# Side-chain variants of a minibinder against a Coprococcus DUF1934 protein

The target is a DUF1934 domain-containing protein from Coprococcus.

Target sequence: MVKNVTVTVVGEQRTSREENNVEPIELVTRGSLHEKDGVFYLKYDEYYEDLEKPARNLLKFDKLGLDLTKKGEVSAAMSFRSGETREAFYSTPVGMMNISILTEGYQLVETEKGLGLVVVYVMDYGNECVSFNVLRITVE

Starting binder sequence: SRLARLAERALELARKIVEEGLGVKLLEKAMRVINALAPVPPNHHKSLEEIEEDLERVIREYEEERRRRQ

Here is the predicted structure of the unmutated complex.
């Protein structure tokens, strides 16, 4: 059964581990949630001020990890599994870029009101560590 | 569209920074622009105009760094 839900996405991005007081970036929106065999499928749209069409996000996740696909004029695909380095992709009509993502931690918690997940990860490009990130998603 | 064109410019900039060995500090700035255009995590508090201004700033720093290393 597909449920209409509120999705809260909170992100923190640092250029070094010592960086403090980074302001989190928050998105609150409506989406849909479906569960089958312990796997969750979450869809939500992101709207840009200057564009008529949203970017469409599909998140597939369970207790072990998260796969994220963003479809739009710029698309992205990312996979998060604790302790693993995986390739992520950004793509446009004329090219794509591969980024390495090391997932340092992943946790999914089921609550009375819904779901919460946290991903801690590092992005590498061109053999450089370019950001340290925390992603929190709440579904209610 | 404006979003796709900005993304193409930002991706190409990041590639050039890596190929020319211009350093991680500049690469981090380019990657921040890319992340604002297709965020995980989301960076939706900036308009496309603001993002374009950020990209232009990083491009100027890229050009300065190239000259410094010639």
């Amino acid at each position: 059964m597909v449920k209409n839900v509120t999705v809260t996405v909170v992100g923190e991005q640092r250029t070094s581990r010592e960086e403090n007081n980074v302001e989190p970036i928050e998105l609150v929106t409506r989406g849909s949630l479906h569960e089958k065999d312990g796997v969750f499928y979450l869809k939500y749209d992101e709207y840009y001020e200057d564009l008529e069409k949203p970017a469409r996000n599909l998140l597939k996740f369970d207790k072990l990890g998260l796969d994220l696909t963003k479809k739009g004029e710029v698309s992205a695909a990312m996979s998060f599994r604790s302790g693993e380095t995986r390739e992520a992709f950004y793509s446009t009509p004329v090219g794509m870029m591969n980024i390495s993502i090391l997932t340092e931690g992943y946790q999914l918690v089921e609550t009375e009101k819904g779901l919460g997940l946290v991903v801690v990860y590092v992005m590498d490009y061109g053999n450089e560590c370019v950001s340290f990130n925390v992603l929190r998603i709440t579904v209610e | 569209s404006r979003l796709a064109r900005l993304a193409e410019r930002a991706l190409e900039l990041a590639r050039k920074i890596v190929e020319e060995g211009l350093g991680v500090k500049l690469l981090e700035k380019a990657m921040r622009v890319i992340n604002a255009l297709a965020p995980v995590p989301p960076n939706h508090h900036k308009s496309l105009e603001e993002i374009e201004e950020d990209l232009e700033r990083v491009i100027r720093e890229y050009e300065e760094e190239r000259r410094r290393r010639q």

All structures and binding outcomes described here are computed predictions rather than measurements.

## Trial 1: p.Ala4Arg

With p.Ala4Arg, predicted affinity stays about where it was. In helix 1 of the binder, Ala4 only grazes target Glu73, Val74 and Pro93. Arginine rests against Glu73 and Pro93 and forms a salt bridge with the glutamate. The cost of desolvating and ordering this long side chain may cancel the attraction. The starting design remains the current lead.

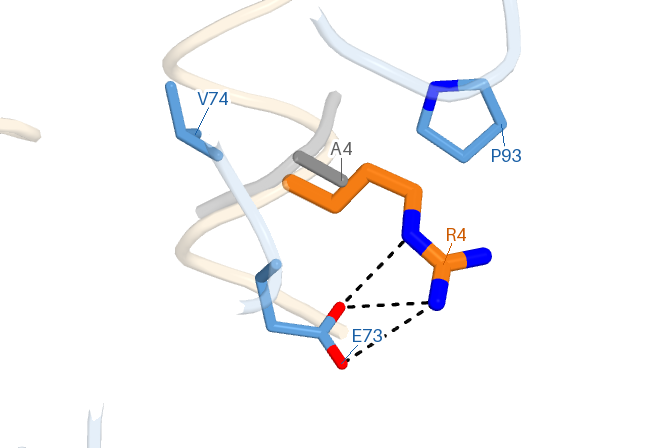
The p.Ala4Arg swap, with the old side chain in gray, the new one in orange, and target Glu73, Val74 and Pro93 in blue. Each close-up shows one of several predicted models, with close polar atoms joined by dashes; the text counts only contacts that most of the models share.

## Trial 2: p.Glu28Gln and p.Asn35Arg

Modelling places p.Glu28Gln with p.Asn35Arg far above the current lead. Both lie in helix 2. Gln28 keeps the glutamate's contacts with target Thr15 and Val130 and adds hydrogen bonds to the backbone of Thr15 and Cys129, plausibly because an amide can donate where a carboxylate only accepts. Arg35 exchanges the asparagine's hydrogen bond to target Tyr90 for bonds to Gln13, Tyr121 and Asn133, while lying against Gln13, Tyr90 and Met123. This trial cannot apportion the gain, and both swaps are carried forward.

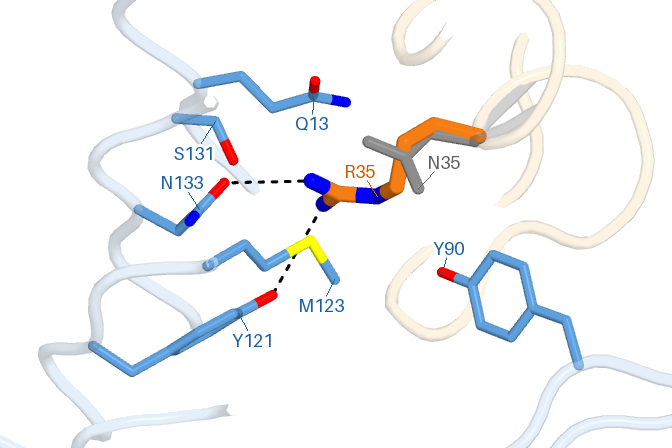
The p.Asn35Arg swap among target Gln13, Tyr90, Tyr121, Met123 and Asn133.

## Trial 3: p.Leu27Arg

In essence, p.Leu27Arg pushes predicted binding sharply downward. The binder's Leu27, in helix 2, nestles against target Tyr125, Glu128 and Val130, whereas arginine retains only Glu128. Proximity to an acidic residue apparently cannot repay the loss of nonpolar contact with the tyrosine and valine. Leucine is kept.

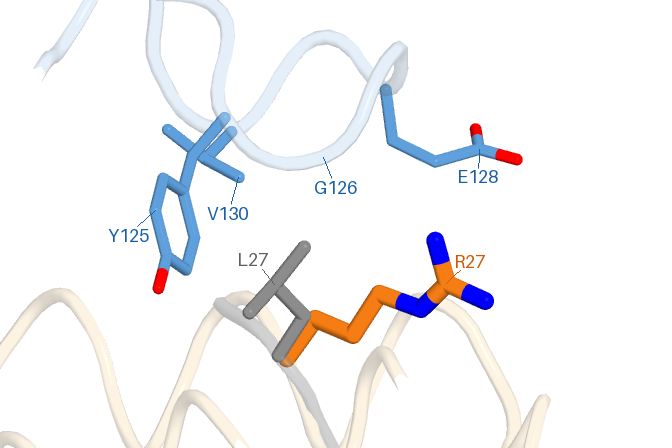
The p.Leu27Arg swap beside target Tyr125, Glu128 and Val130.

## Trial 4: p.Pro39Lys

On a first assessment, p.Pro39Lys seems to help predicted binding. Pro39, in the loop after helix 2, offers a backbone hydrogen bond to target Lys70. Lysine preserves it, meets target Glu46 and Tyr48, and hydrogen-bonds to the backbone of Tyr47. The benefit could come from these contacts or from releasing the constraint of the proline ring. Lys39 enters the current lead.

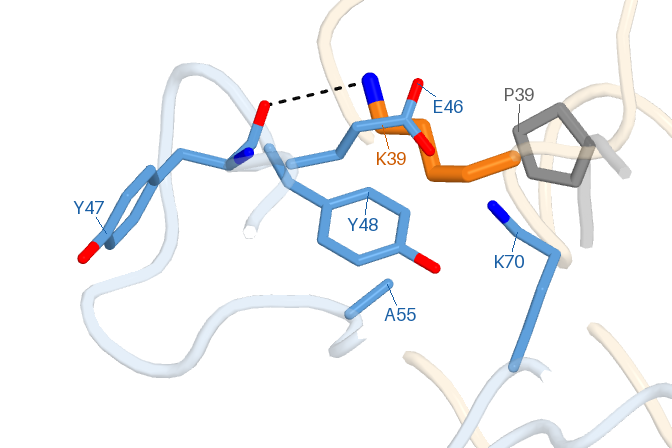
The p.Pro39Lys swap with target Glu46, Tyr47, Tyr48 and Lys70.

## Trial 5: p.Asn43Phe

With p.Asn43Phe, computed affinity is essentially unchanged. In the binder's loop, Asn43 touches target Leu27, while phenylalanine touches Gln13 instead. The ring seems to trade one contact for another without finding a hydrophobic pocket, and it is not adopted.

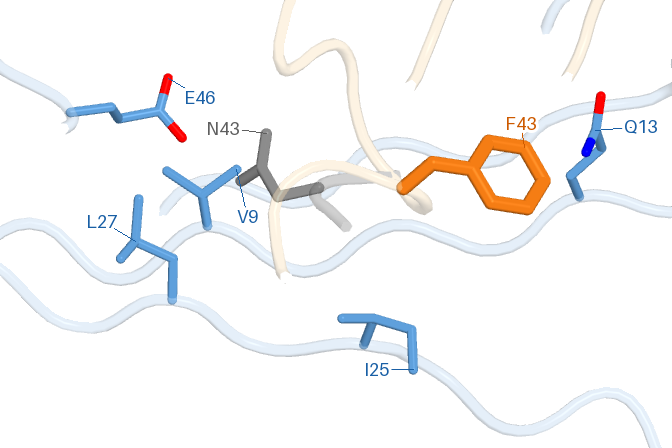
The p.Asn43Phe swap near target Gln13, Ile25 and Leu27.

## Trial 6: p.Lys39Gly

The prediction for p.Lys39Gly places it above the current lead. Glycine gives up this loop position's contacts with target Glu46, Tyr47 and Tyr48 but keeps the backbone bond to Lys70. Nearby, binder Ala38, Val40 and Pro41 gain contact with target Val74, Leu135 and Ile25, respectively. Since lysine outranks proline and glycine outranks lysine, increasing backbone freedom is a plausible explanation for both steps. Gly39 is carried forward.

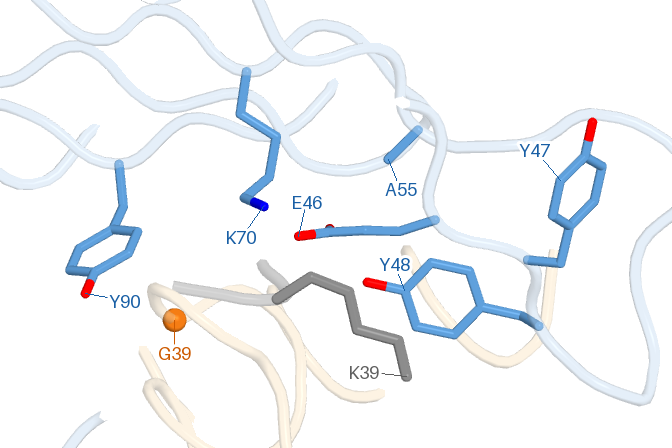
The p.Lys39Gly swap with target Glu46, Tyr47, Tyr48 and Lys70.

## Trial 7: p.Leu11Gln

In short, p.Leu11Gln drives modelled binding far downward. Leu11, in helix 1, leans on target Met97. Glutamine still reaches Met97 and adds hydrogen bonds to target Thr92 and the backbone of Tyr90. These probably fail to pay for removing an amide from water at a site suited to a hydrocarbon. The current lead retains leucine.

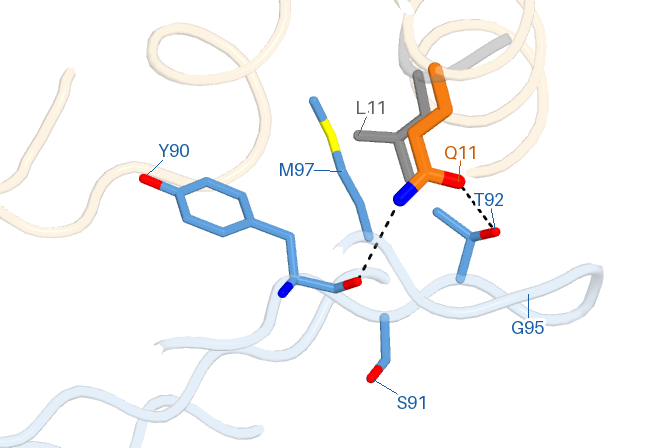
The p.Leu11Gln swap beside target Tyr90, Thr92 and Met97.

## Trial 8: p.Gln28Leu

At first reading, p.Gln28Leu seems to hurt predicted binding severely. Gln28 links helix 2 to the backbone of target Thr15 and Cys129 through hydrogen bonds that a leucine side chain cannot form. Leucine instead lies against target Val130 and Ser131, and the binder shifts on the target. The amide may therefore help hold the helix in register, and it stays.

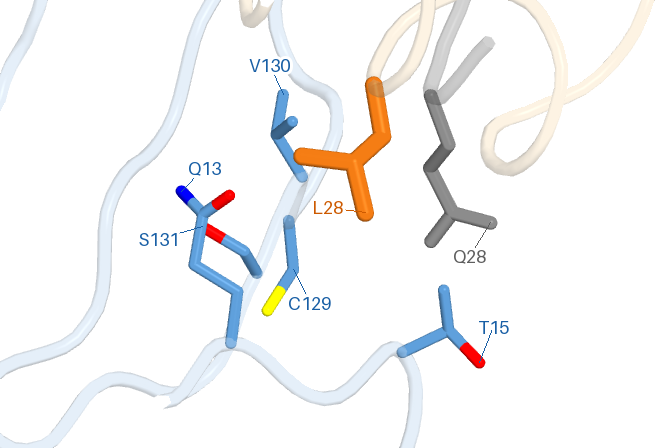
The p.Gln28Leu swap among target Thr15, Cys129, Val130 and Ser131.

## Trial 9: p.Glu8Asn

With p.Glu8Asn, the expected affinity falls. From helix 1, Glu8 spans target Thr92 and Val94, but the shorter asparagine reaches only Val94. Reduced reach or the loss of negative charge could be responsible. The swap is set aside.

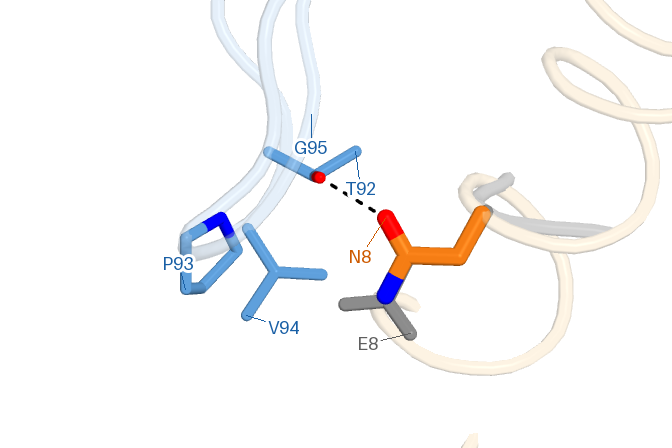
The p.Glu8Asn swap alongside target Thr92, Pro93, Val94 and Gly95.

## Trial 10: p.Glu8Val and p.Leu37Ala

Modelling ranks p.Glu8Val with p.Leu37Ala far below the current lead. Val8, in helix 1, touches target Thr92 and Val94 as glutamate does. Ala37, at the end of helix 2, keeps leucine's backbone hydrogen bond to target Tyr48. The direct contacts thus explain little, although binder Val40 and Pro41 lose some of their packing. Neither swap can be blamed individually from this trial, and neither is kept.

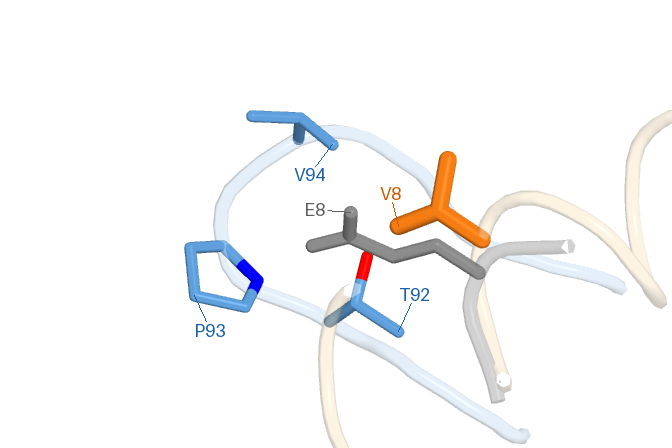
The p.Glu8Val swap alongside target Thr92, Pro93 and Val94.

## Trial 11: p.Leu27His

In essence, p.Leu27His sends predicted binding steeply downward. The variant cannot be placed reliably on the target, so its contacts are unknown. Histidine, like arginine, is more polar than leucine, and this helix 2 position probably needs an aliphatic side chain against target Tyr125 and Val130. The current lead is unchanged.

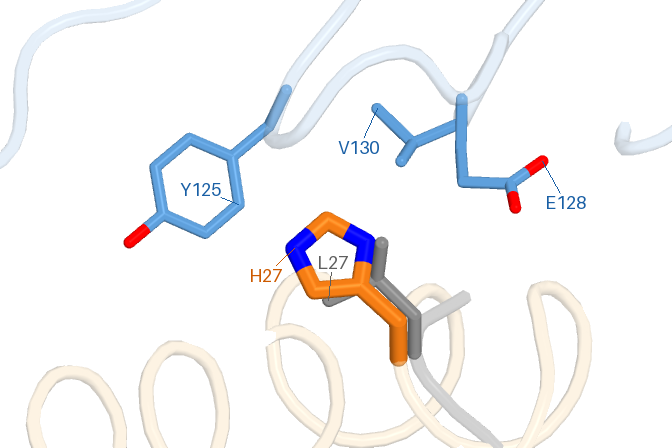
The p.Leu27His variant superimposed on the earlier design's pose, with target Tyr125, Glu128 and Val130.

## Trial 12: p.Leu3Lys

On a first assessment, p.Leu3Lys appears to weaken computed binding greatly. Leu3, early in helix 1, sits against target Tyr48 and Leu51. Lysine turns to Glu73 and Val74 instead, and binder Leu37 loses its backbone bond to target Tyr48. Leaving the nonpolar patch uncovered is the likely cost, and leucine is retained.

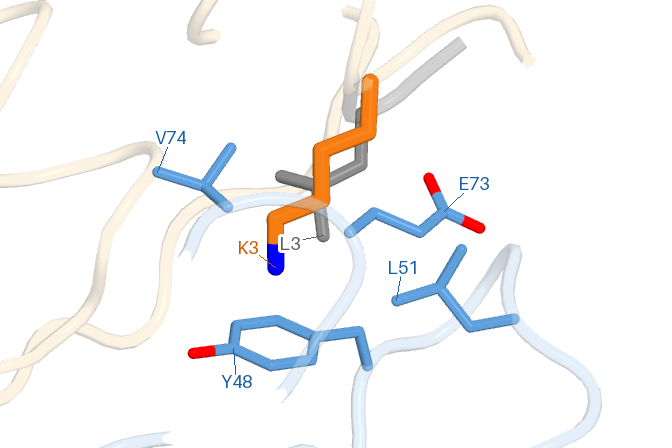
The p.Leu3Lys swap among target Tyr48, Leu51, Glu73 and Val74.

## Trial 13: p.Arg35Asn

With p.Arg35Asn, which restores the starting residue in helix 2, predicted affinity falls. In the current lead, Arg35 lies along target Gln13 and hydrogen-bonds to it. Asparagine bonds to target Gln13 and Tyr90 and touches Met123, so the contacts do not account for the decline. The reversion nevertheless shows that arginine contributes on its own in this background, and it stays.

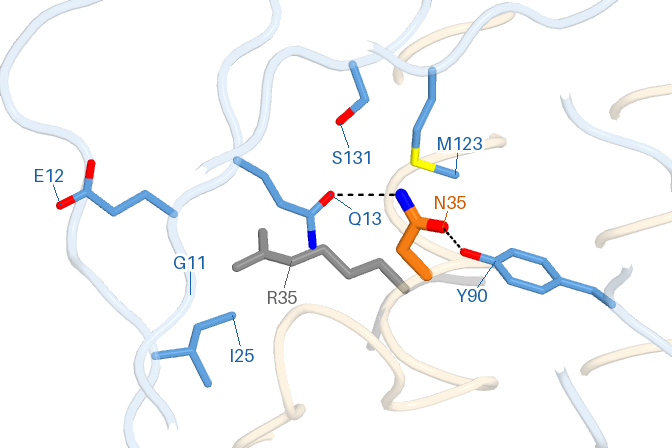
The p.Arg35Asn swap near target Gln13, Tyr90 and Met123.

## Trial 14: p.Met31Val and p.Pro42Asn

The prediction for p.Met31Val with p.Pro42Asn puts the pair below the current lead. In helix 2, Val31 keeps methionine's contacts with target Met97 and Val130. In the loop, Asn42 meets target Gln13 where proline meets Glu46, and binder Gly39 loses its bond to target Lys70. Valine's poorer fit in helices or a reshaped loop could each matter, but their effects are not separated. Both swaps are dropped.

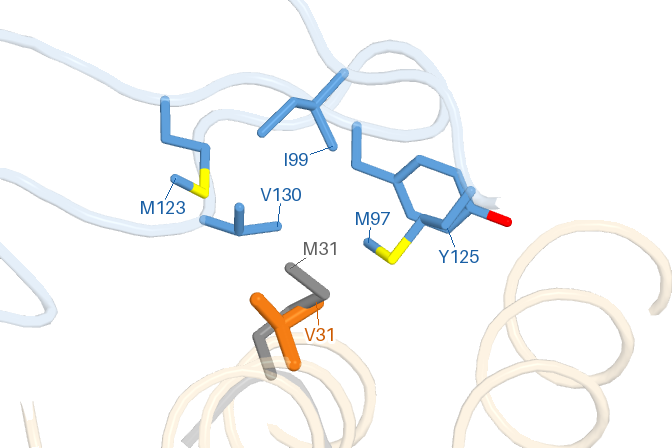
The p.Met31Val swap among target Met97, Ile99, Tyr125 and Val130.

## Trial 15: p.Ala7Ser

In short, p.Ala7Ser moves modelled binding downward. The methyl group of Ala7, in helix 1, fits against target Val74, whereas serine only brushes Val74 and Thr92. A hydroxyl without a hydrogen-bond partner presumably suits this nonpolar spot less well. Alanine is kept.

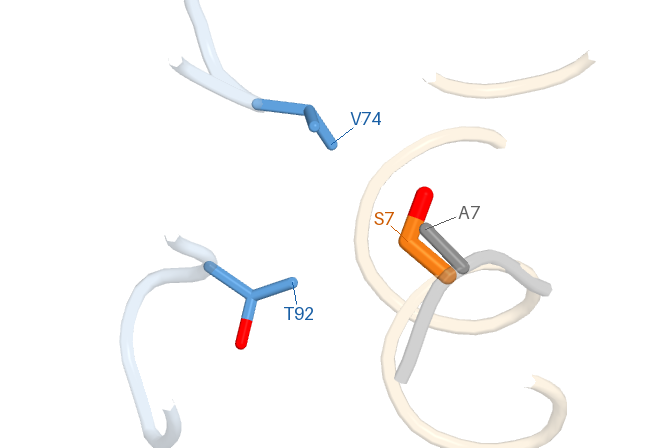
The p.Ala7Ser swap beside target Val74 and Thr92.

## Trial 16: p.Arg15Ile

At first reading, p.Arg15Ile seems to harm predicted binding substantially. Both arginine and isoleucine at this helix 1 position make only glancing contact with target Tyr125, which leaves so large an effect unexplained. A change in overall charge or helix stability is possible but untested. Arg15 remains.

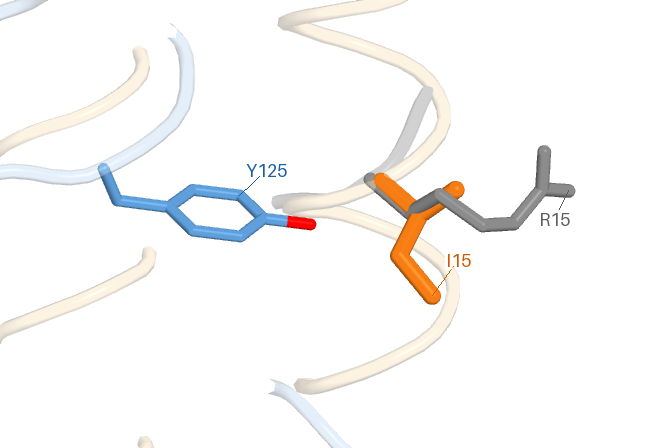
The p.Arg15Ile swap near target Tyr125.

## Trial 17: p.Leu27Asp and p.Pro41Leu

With p.Leu27Asp and p.Pro41Leu, computed affinity falls steeply, and no dependable arrangement of the complex emerges. In the current lead, Leu27 of helix 2 covers target Tyr125, Glu128 and Val130, while Pro41 in the loop rests on the target's Val9, Ile25 and Leu27. Aspartate would bring a negative charge to a largely nonpolar patch beside Glu128. A penalty there would agree with the arginine and histidine variants, but the proline swap may also contribute. Neither is adopted.

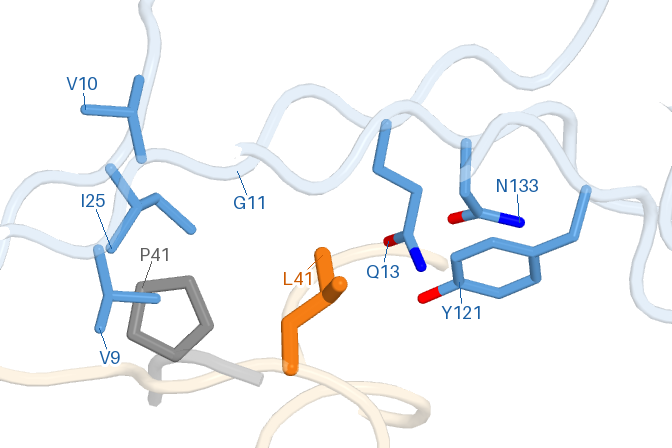
The p.Pro41Leu swap with target Val9, Gly11, Gln13, Ile25 and Tyr121.

## Trial 18: p.Leu37Ala

Modelling places p.Leu37Ala alone far below the current lead. The backbone bond from the end of helix 2 to target Tyr48 survives, yet binder Val40 parts from target Leu135, and binder Pro41 from target Ile25 and Leu27. The leucine side chain may act indirectly, supporting the binder's fold and the adjoining loop. This swap could by itself account for the loss in trial 10, leaving the effect of p.Glu8Val unresolved. Leu37 is retained.

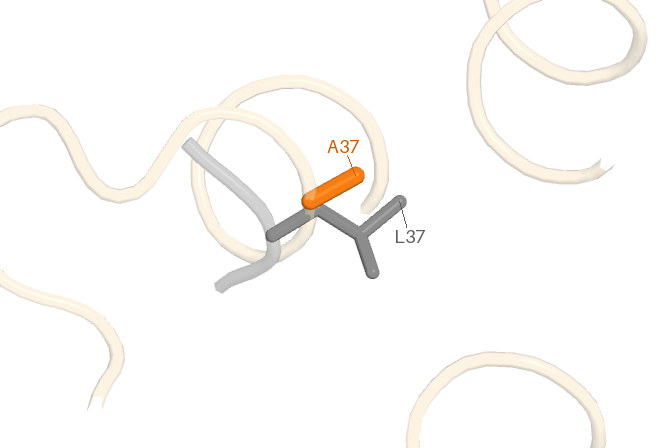
The p.Leu37Ala swap, with no target residue near enough to be drawn.

## Trial 19: p.Arg35Ala

In essence, p.Arg35Ala pushes expected binding downward. Alanine gives up arginine's hydrogen bond and packing with target Gln13, and only skims Gln13 and Tyr90. Because asparagine also ranks lower despite bonding to Gln13, arginine's length or charge probably matters at this helix 2 position beyond the bond itself. The swap is not kept.

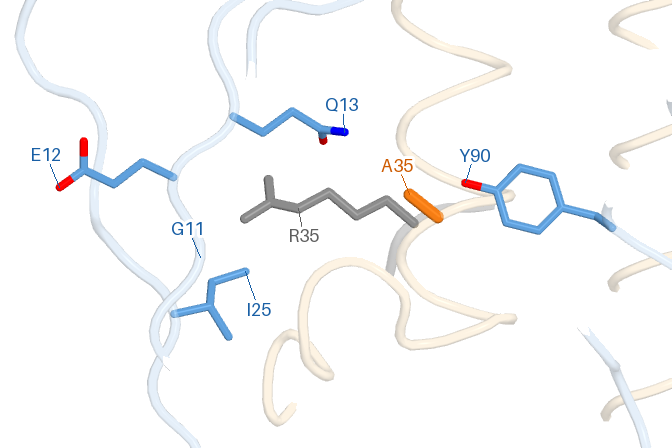
The p.Arg35Ala swap near target Gln13, Ile25 and Tyr90.

## The highest-ranked design and the target's preferences

The best design overall is that of trial 6, which carries p.Glu28Gln, p.Asn35Arg and p.Pro39Gly relative to the start. Its predicted binding is far better than that of the starting design, and its interface is modelled with confidence.

Final binder sequence: SRLARLAERALELARKIVEEGLGVKLLQKAMRVIRALAGVPPNHHKSLEEIEEDLERVIREYEEERRRRQ

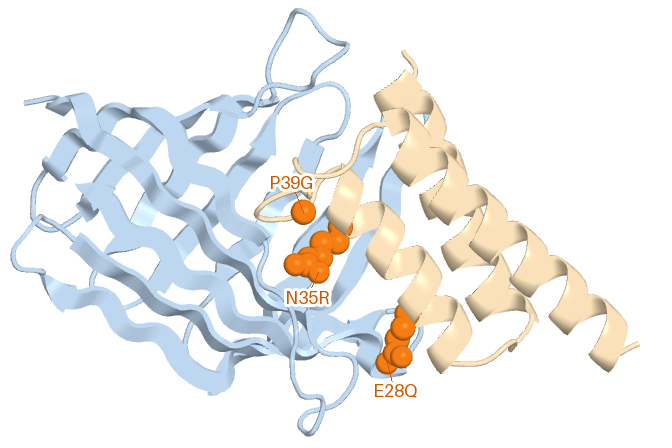
The whole final complex, with the target in pale blue, the binder in pale orange, and the side chains that differ from the start as orange spheres.

The predictions favor a binder that meets this target's nonpolar patches with aliphatic side chains: Leu3 on target Tyr48 and Leu51, Ala7 on target Val74, Leu11 on target Met97, and Leu27 on target Tyr125 and Val130. Long polar side chains are favored at particular sites. These are an amide at binder position 28, which bonds to the target backbone, arginine at 35 beside target Gln13, and glutamate rather than asparagine at 8. In the loop, the preferred residue at 39 is glycine, which may let binder Val40 and Pro41 settle onto the target's strands. Binder Arg15 and Leu37 are also worth preserving, although their direct contacts do not show why.

The predictions disfavor polar or charged residues on the nonpolar patches, even when they bring new hydrogen bonds. They also disfavor leucine at binder position 28, shortened side chains at 35 and 37, and proline at 39. Added bulk at positions 4 and 43 brings no clear predicted gain, even where it creates a salt bridge.